Tuning a nanobody against aldoketomutase

The target is a bacterial aldoketomutase: MKYLHTMVRVTDVEASLKFYCEGLGLQEVRRTDNEKGRFTLIFLRAPGDEGGEVELTYNWDPEVYTGGRNFGHLAYRVADIYALCQHLQDLGVVINRPPRDGHMAFVRSPDGISVELIQDGTLPPQEPWASMPNTGSW

The starting nanobody, numbered sequentially rather than by an antibody scheme, is: QVQLVESGGGLVQPGGRLRLSCAASGFTSRILTMQWYRQSPGTERELVAAILLSGGYADYGDSVKGRFTISRDNAKTTVYLEMNSLKPEDTATYYCSAWERTSEYWGRGTQVTVSS

Backbone model:
Amino acid sequence: MKYLHTMVRVTDVEASLKFYCEGLGLQEVRRTDNEKGRFTLIFLRAPGDEGGEVELTYNWDPEVYTGGRNFGHLAYRVADIYALCQHLQDLGVVINRPPRDGHMAFVRSPDGISVELIQDGTLPPQEPWASMPNTGSW
Amino acid sequence: QVQLVESGGGLVQPGGRLRLSCAASGFTSRILTMQWYRQSPGTERELVAAILLSGGYADYGDSVKGRFTISRDNAKTTVYLEMNSLKPEDTATYYCSAWERTSEYWGRGTQVTVSS
Repeated sequence: MKYLHTMVRVTDVEASLKFYCEGLGLQEVRRTDNEKGRFTLIFLRAPGDEGGEVELTYNWDPEVYTGGRNFGHLAYRVADIYALCQHLQDLGVVINRPPRDGHMAFVRSPDGISVELIQDGTLPPQEPWASMPNTGSW
Repeated sequence: QVQLVESGGGLVQPGGRLRLSCAASGFTSRILTMQWYRQSPGTERELVAAILLSGGYADYGDSVKGRFTISRDNAKTTVYLEMNSLKPEDTATYYCSAWERTSEYWGRGTQVTVSS
């Protein structure tokens, strides 16, 4: 058995690719339009990761999506959580749970999909992150 | 015509250092990430480093973290790999890679040999 992907729905492809690709550094490795089904599938993968993908499903007819309480989050191990959180902030992404102890942070996609960022190894606490309050939910 | 051209490989002693370069040209859309991969004979290609061109955020493979540094010069569409504290295990062909939309492009590679 091999894990292939987790699918999430998106309402705005451009905004989503800005978050997942420019923000998180995922690569768009495949894209498929289905004219009969009226949707677009976009598959994203972290550089060098062969373990799985995130599938973005864009339905061409507008919808409103809610996550509910049951869906948790995606998670990525990252090389430098402070540098990544700074990069995400510079792109206008809210850091919902900042990496106060240098171990973990949460952000959300444009459609509210929760993403956990986990520091590979350990970093010492560092300002401004160590004193940063939570914003919103994750 | 899309091209990725690596340079800077060579023979070096253990504990030595090298600097690789990868010049990208011929792309018609914005490139968001560039990567270095390496491959030794009989092994699978492995990620060495990746960089986000828009902000310079870098990620590294476990075996090189702390020893190698990826950087970019966006004006030249070029990425570099500074390799310090080189080990015999770092001996490989090093490949530059970039994505344009859903197409992945590769350079021809540059050989790095770490031997006493």

All structures and binding effects here are predicted by computation, and none has been measured.

What happens when the nanobody takes L52N and W99T together? Predicted affinity decreases sharply. In the starting design, our baseline, L52 in CDR2 rests against target G25 and H87, while W99 in CDR3 covers target Q27 and V29 and hydrogen-bonds to Q27. The mutant cannot be placed reliably, plausibly because two hydrophobic contacts give way to small polar side chains.

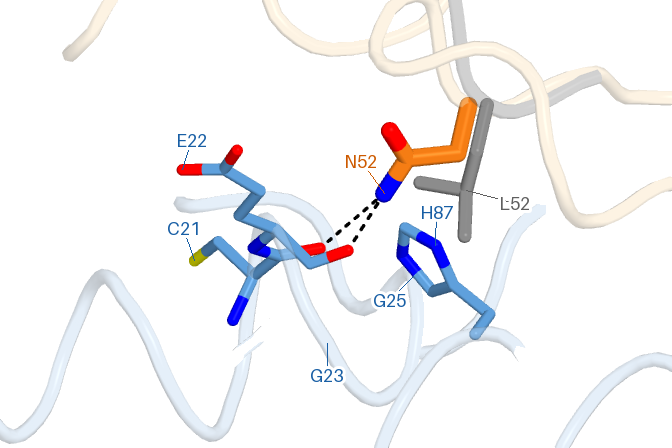
L52N near target G25 and H87, with the old side chain gray, the new one orange and target residues blue. Only one of the repeated predictions is pictured each time, with dashes for its possible hydrogen bonds; the description keeps to bonds found in a majority of the models.

How about D59L with R101K? This design is a much poorer predicted binder. Binder D59 sits against target A79, which leucine only grazes, and position 101 hardly reaches target E28 either way. The contacts hint at position 59, but either mutation could be responsible.

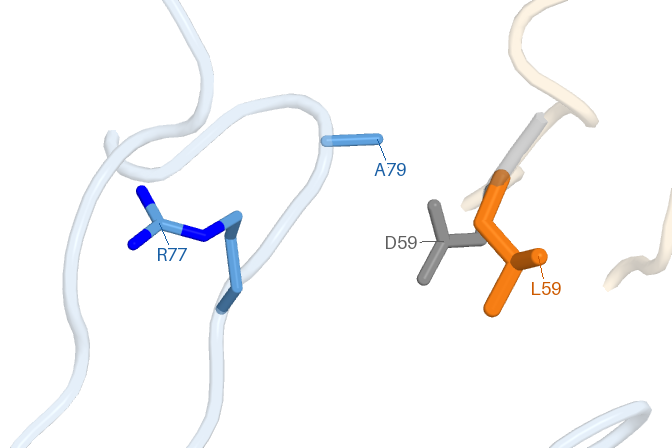
D59L beside target R77 and A79.

What do L52F and Y57R do? They are predicted to impair binding severely. Binder Y57 lies across target D80, A83 and L84 and hydrogen-bonds to the backbone of A79. A flexible, charged arginine may replace that ring poorly, though position 52 changes too and no dependable complex emerges.

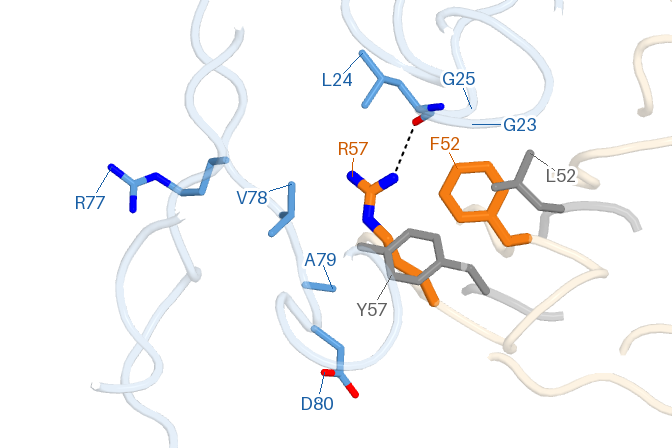
Y57R and L52F near target L24, G25, A79 and D80.

How does G55D fare alongside T102S? Predicted affinity falls steeply. In the baseline, G55 brushes target H87, and T102 lies against target E28, V29 and R30. Adding a charge at 55 or removing a methyl group at 102 could each hurt, but the mutant's placement is too uncertain to tell.

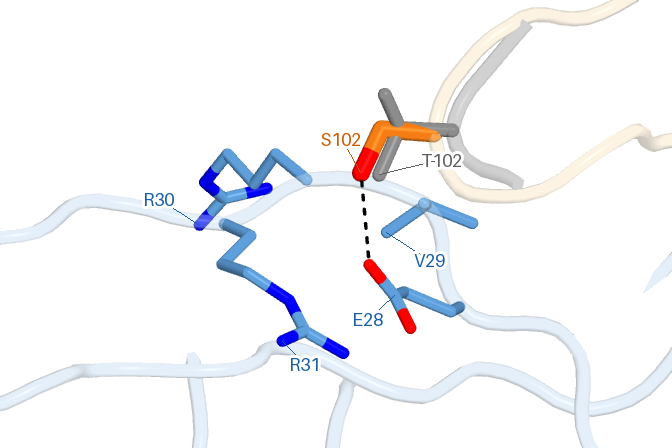
T102S beside target E28, V29, R30 and R31.

What about L52F alone? It makes a better predicted binder and becomes the baseline. Phenylalanine keeps the contacts with target G25 and H87 and also reaches L24 and L84, hydrophobic partners that may explain the gain. Binder S54 leaves target E22 and forms a hydrogen bond from its backbone to target H87. This implicates Y57R in the earlier pair's loss.

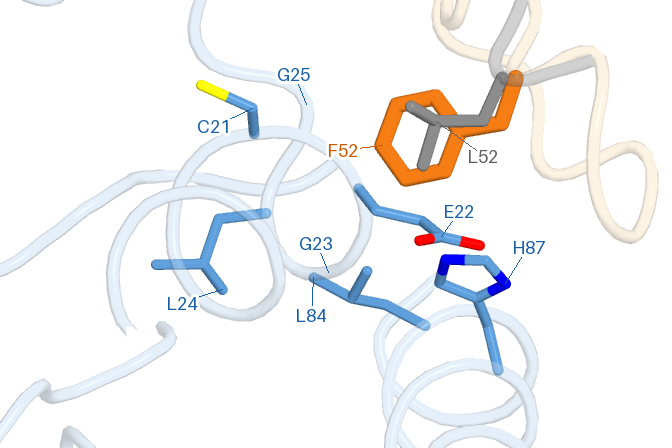
L52F among target L24, G25, L84 and H87.

What follows from adding R30K and S54L? The pair is predicted to impair binding greatly. Binder R30 had formed a salt bridge with target E22, and S54 its backbone bond to target H87. With both replaced, the nanobody finds no convincing position, so the new contacts are unknown.

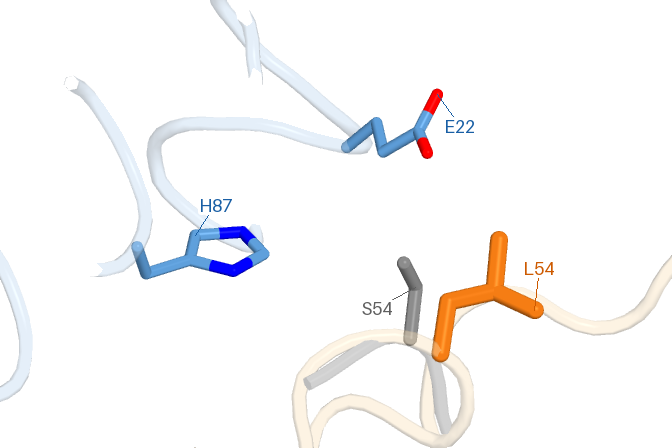
S54L near target E22 and H87, with the variant laid onto the earlier design's pose.

How does the nanobody respond to R30H? Predicted affinity decreases. Histidine, shorter and mostly uncharged, loses the salt bridge to target E22. Binder L32 also leaves target C21, and W99 loses its hydrogen bond to target Q27 and its contact with V29. New contacts from W99 to target E28 and a salt bridge from R101 to target E14 apparently do not compensate.

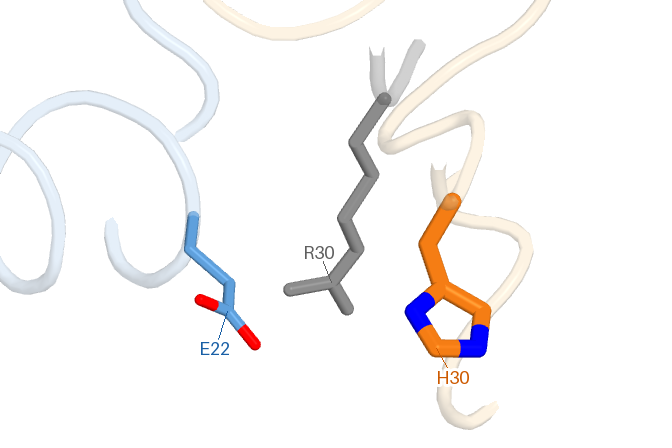
Binder R30H beside target E22.

What do L32I and D59E bring? Predicted affinity increases, and both join the baseline. Binder I32 touches target E22, where leucine touched both C21 and E22. E59, one carbon longer than aspartate, keeps target A79, reaches V78 and hydrogen-bonds to the A79 backbone, while W99 picks up target E28. Glutamate's reach is a plausible explanation, though the mutations are not tested separately.

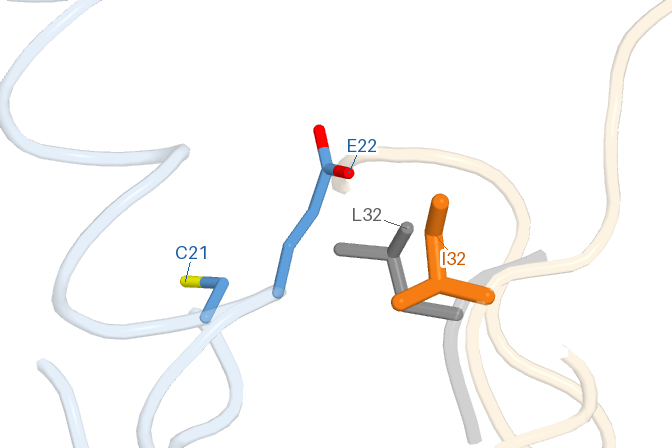
L32I beside target C21 and E22.

And R30K on its own? Predicted binding is essentially unchanged, and the baseline keeps arginine. Lysine preserves the salt bridge with target E22, suggesting that a long, positive side chain is what matters. That makes S54L the likelier cause of the earlier loss, although the baseline has since changed.

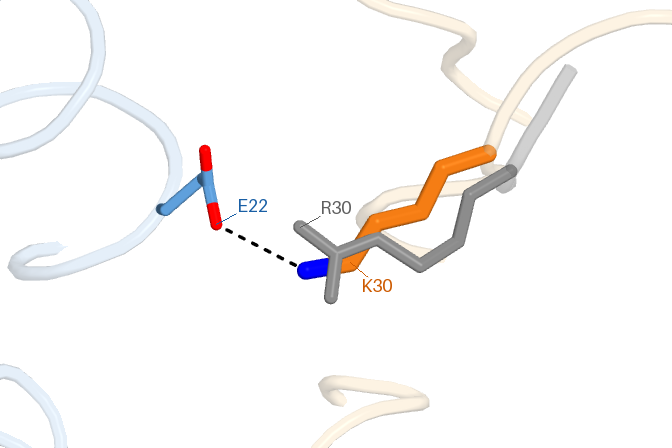
Binder R30K beside target E22.

What happens with F52I and S54G? They are predicted to improve binding, and both are carried forward. Isoleucine retains target G25 and H87 but gives up L24, and glycine drops serine's faint contact with H87. Elsewhere, binder T33 settles against target G25 and hydrogen-bonds to Q27, and binder Q35 meets target P47, while W99 leaves target E28. A trimmer CDR2 may let neighboring residues sit closer, but neither mutation can take the credit alone.

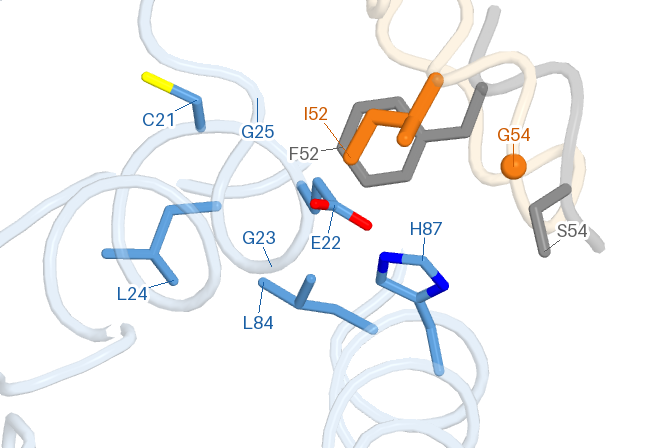
F52I and S54G near target L24, G25 and H87.

How do T33F and Y57L affect this baseline? The result is a far poorer predicted binder, with no trustworthy bound arrangement. Phenylalanine cannot supply threonine's hydroxyl near target Q27 and may crowd G25. Leucine replaces a tyrosine that now hydrogen-bonds to the target backbone at A79 and D80 and covers D80, A83, L84 and H87. Either change could be costly.

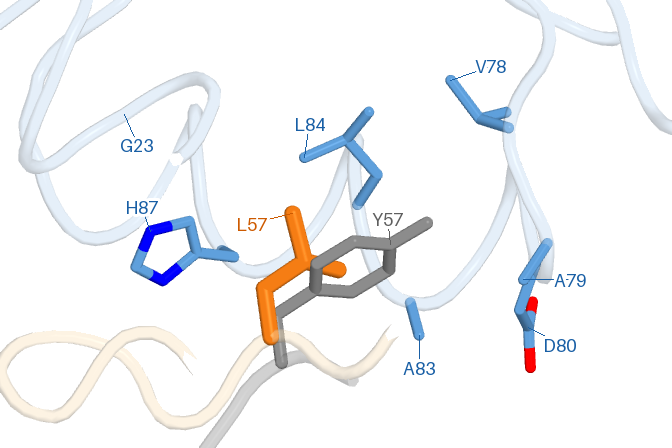
Y57L near target A79, D80, A83, L84 and H87, with the variant laid onto the earlier design's pose.

Does R101F make a difference? Predicted affinity drops sharply. Arginine only skims target E28, and phenylalanine only skims E22 and E28, so local contacts explain little. Binder T33 loses target G25 and Q27, and Q35 loses target P47, although W99 regains target E28. The mutation may shift how the whole nanobody sits.

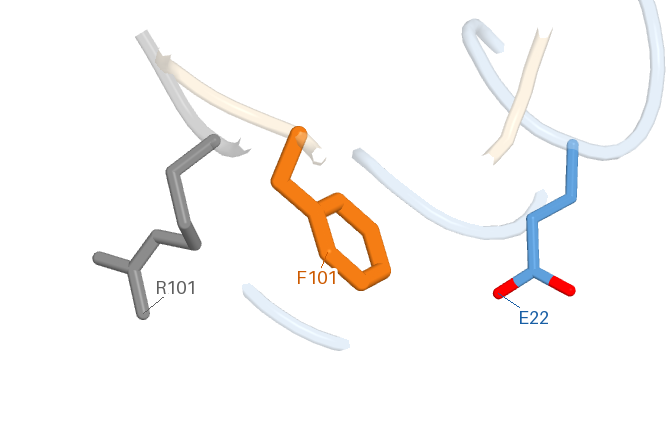
R101F near target E22, with the old binder laid onto the new pose.

What if Y57L is paired with R101G? Binding is predicted to be strongly impaired. Leucine still touches target A83, L84 and H87, but loses the D80 packing and both backbone hydrogen bonds, and binder Q35 slips off target P47. Hydrophobic contact alone may be insufficient at 57. G101 stays as marginal to target E28 as arginine was, but could contribute by loosening CDR3.

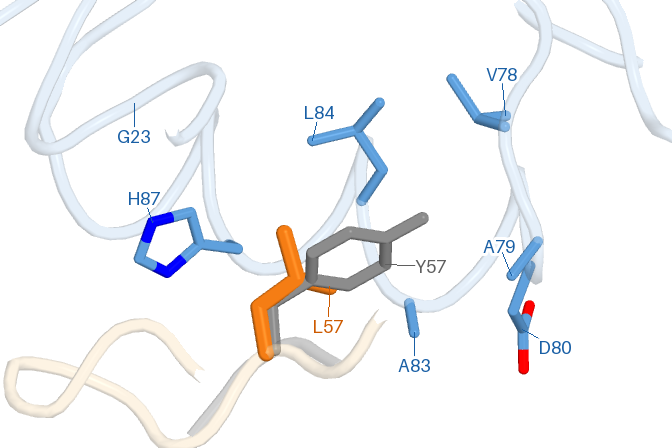
Y57L beside target A79, D80, A83, L84 and H87.

Where do I32T and Q35F lead? They give a much poorer predicted binder. F35 touches target Q27 as well as glutamine's partner P47, but polar T32 abandons isoleucine's contacts with target C21 and E22. The binder's R30 salt bridge and T33 contacts vanish too, suggesting that one or both mutations unseat CDR1.

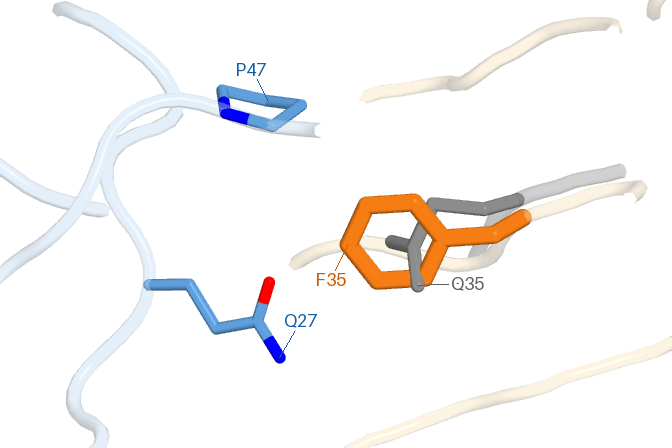
Q35F beside target Q27 and P47.

What is the effect of G55I? Predicted affinity decreases greatly. Isoleucine presses against target H87, which glycine only brushed, but binder Y57 loses its own contact with H87. Binder Q35 also leaves target P47, and K65 loses its hydrogen bond to the target's A79 backbone. The added bulk may displace more useful contacts or distort a turn that needs glycine.

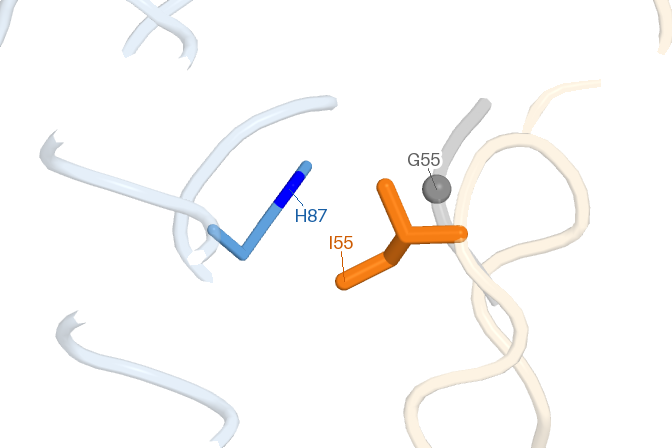
G55I beside target H87.

How do I52V and A58V fare? They are predicted to impair binding. The shorter V52 touches target E22 instead of G25 and H87, while position 58 remains at the fringe of target A79. Binder T33 loses its hydrogen bond to target Q27, and Y57 loses those to the A79 and D80 backbone. Valine may underfill the space at 52, though A58V could share the blame.

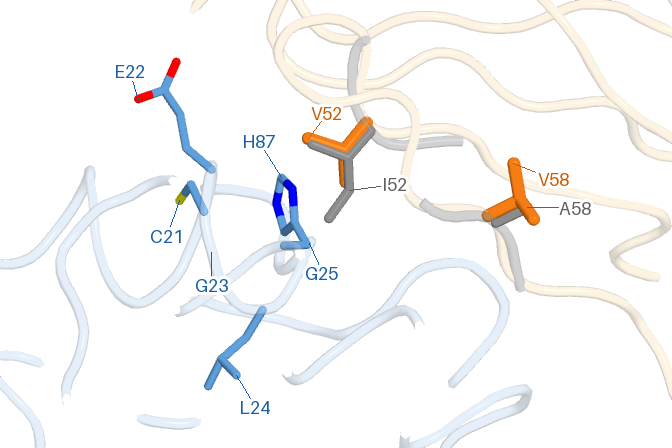
I52V and A58V, with target E22, G25 and H87 among the residues drawn.

The best design overall carries L32I, L52I, S54G and D59E. It is a far better predicted binder than the start, with a confidently modelled interface: QVQLVESGGGLVQPGGRLRLSCAASGFTSRIITMQWYRQSPGTERELVAAIILGGGYAEYGDSVKGRFTISRDNAKTTVYLEMNSLKPEDTATYYCSAWERTSEYWGRGTQVTVSS

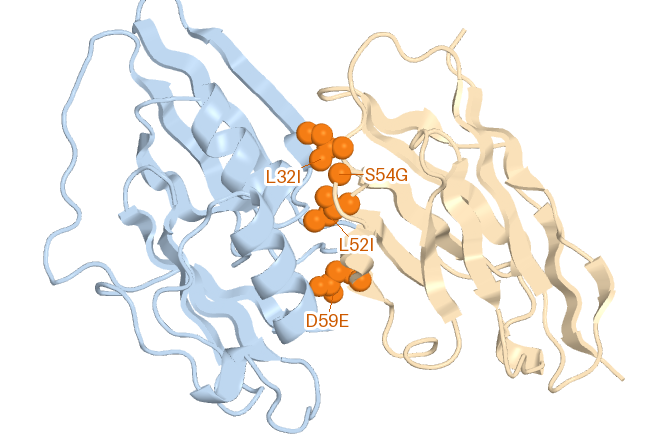
The whole final complex, with the target pale blue, the binder pale orange and side chains that differ from the start as orange spheres.

For this target, the predictions favor hydrophobic packing combined with hydrogen bonds to its exposed backbone. In the binder's CDR2, that means tyrosine at 57 and glutamate at 59, facing the target stretch from V78 to H87. Position 52 suits a substantial hydrophobic side chain against target G25 and H87: phenylalanine or, better, isoleucine paired with glycine at 54. In CDR1, they favor arginine or lysine at 30 for target E22, isoleucine at 32 and threonine at 33. The best design also keeps W99 and T102 along the target's Q27 to R30 strand, and Q35, Y37 and L47 around target P47 and G48.

The predictions argue against bulk at binder position 55 and probably 54, against replacing Y57, and against losing the positive charge at 30. They also favor leaving R101 alone: it hardly meets the target, yet every design that replaces it is a much poorer predicted binder.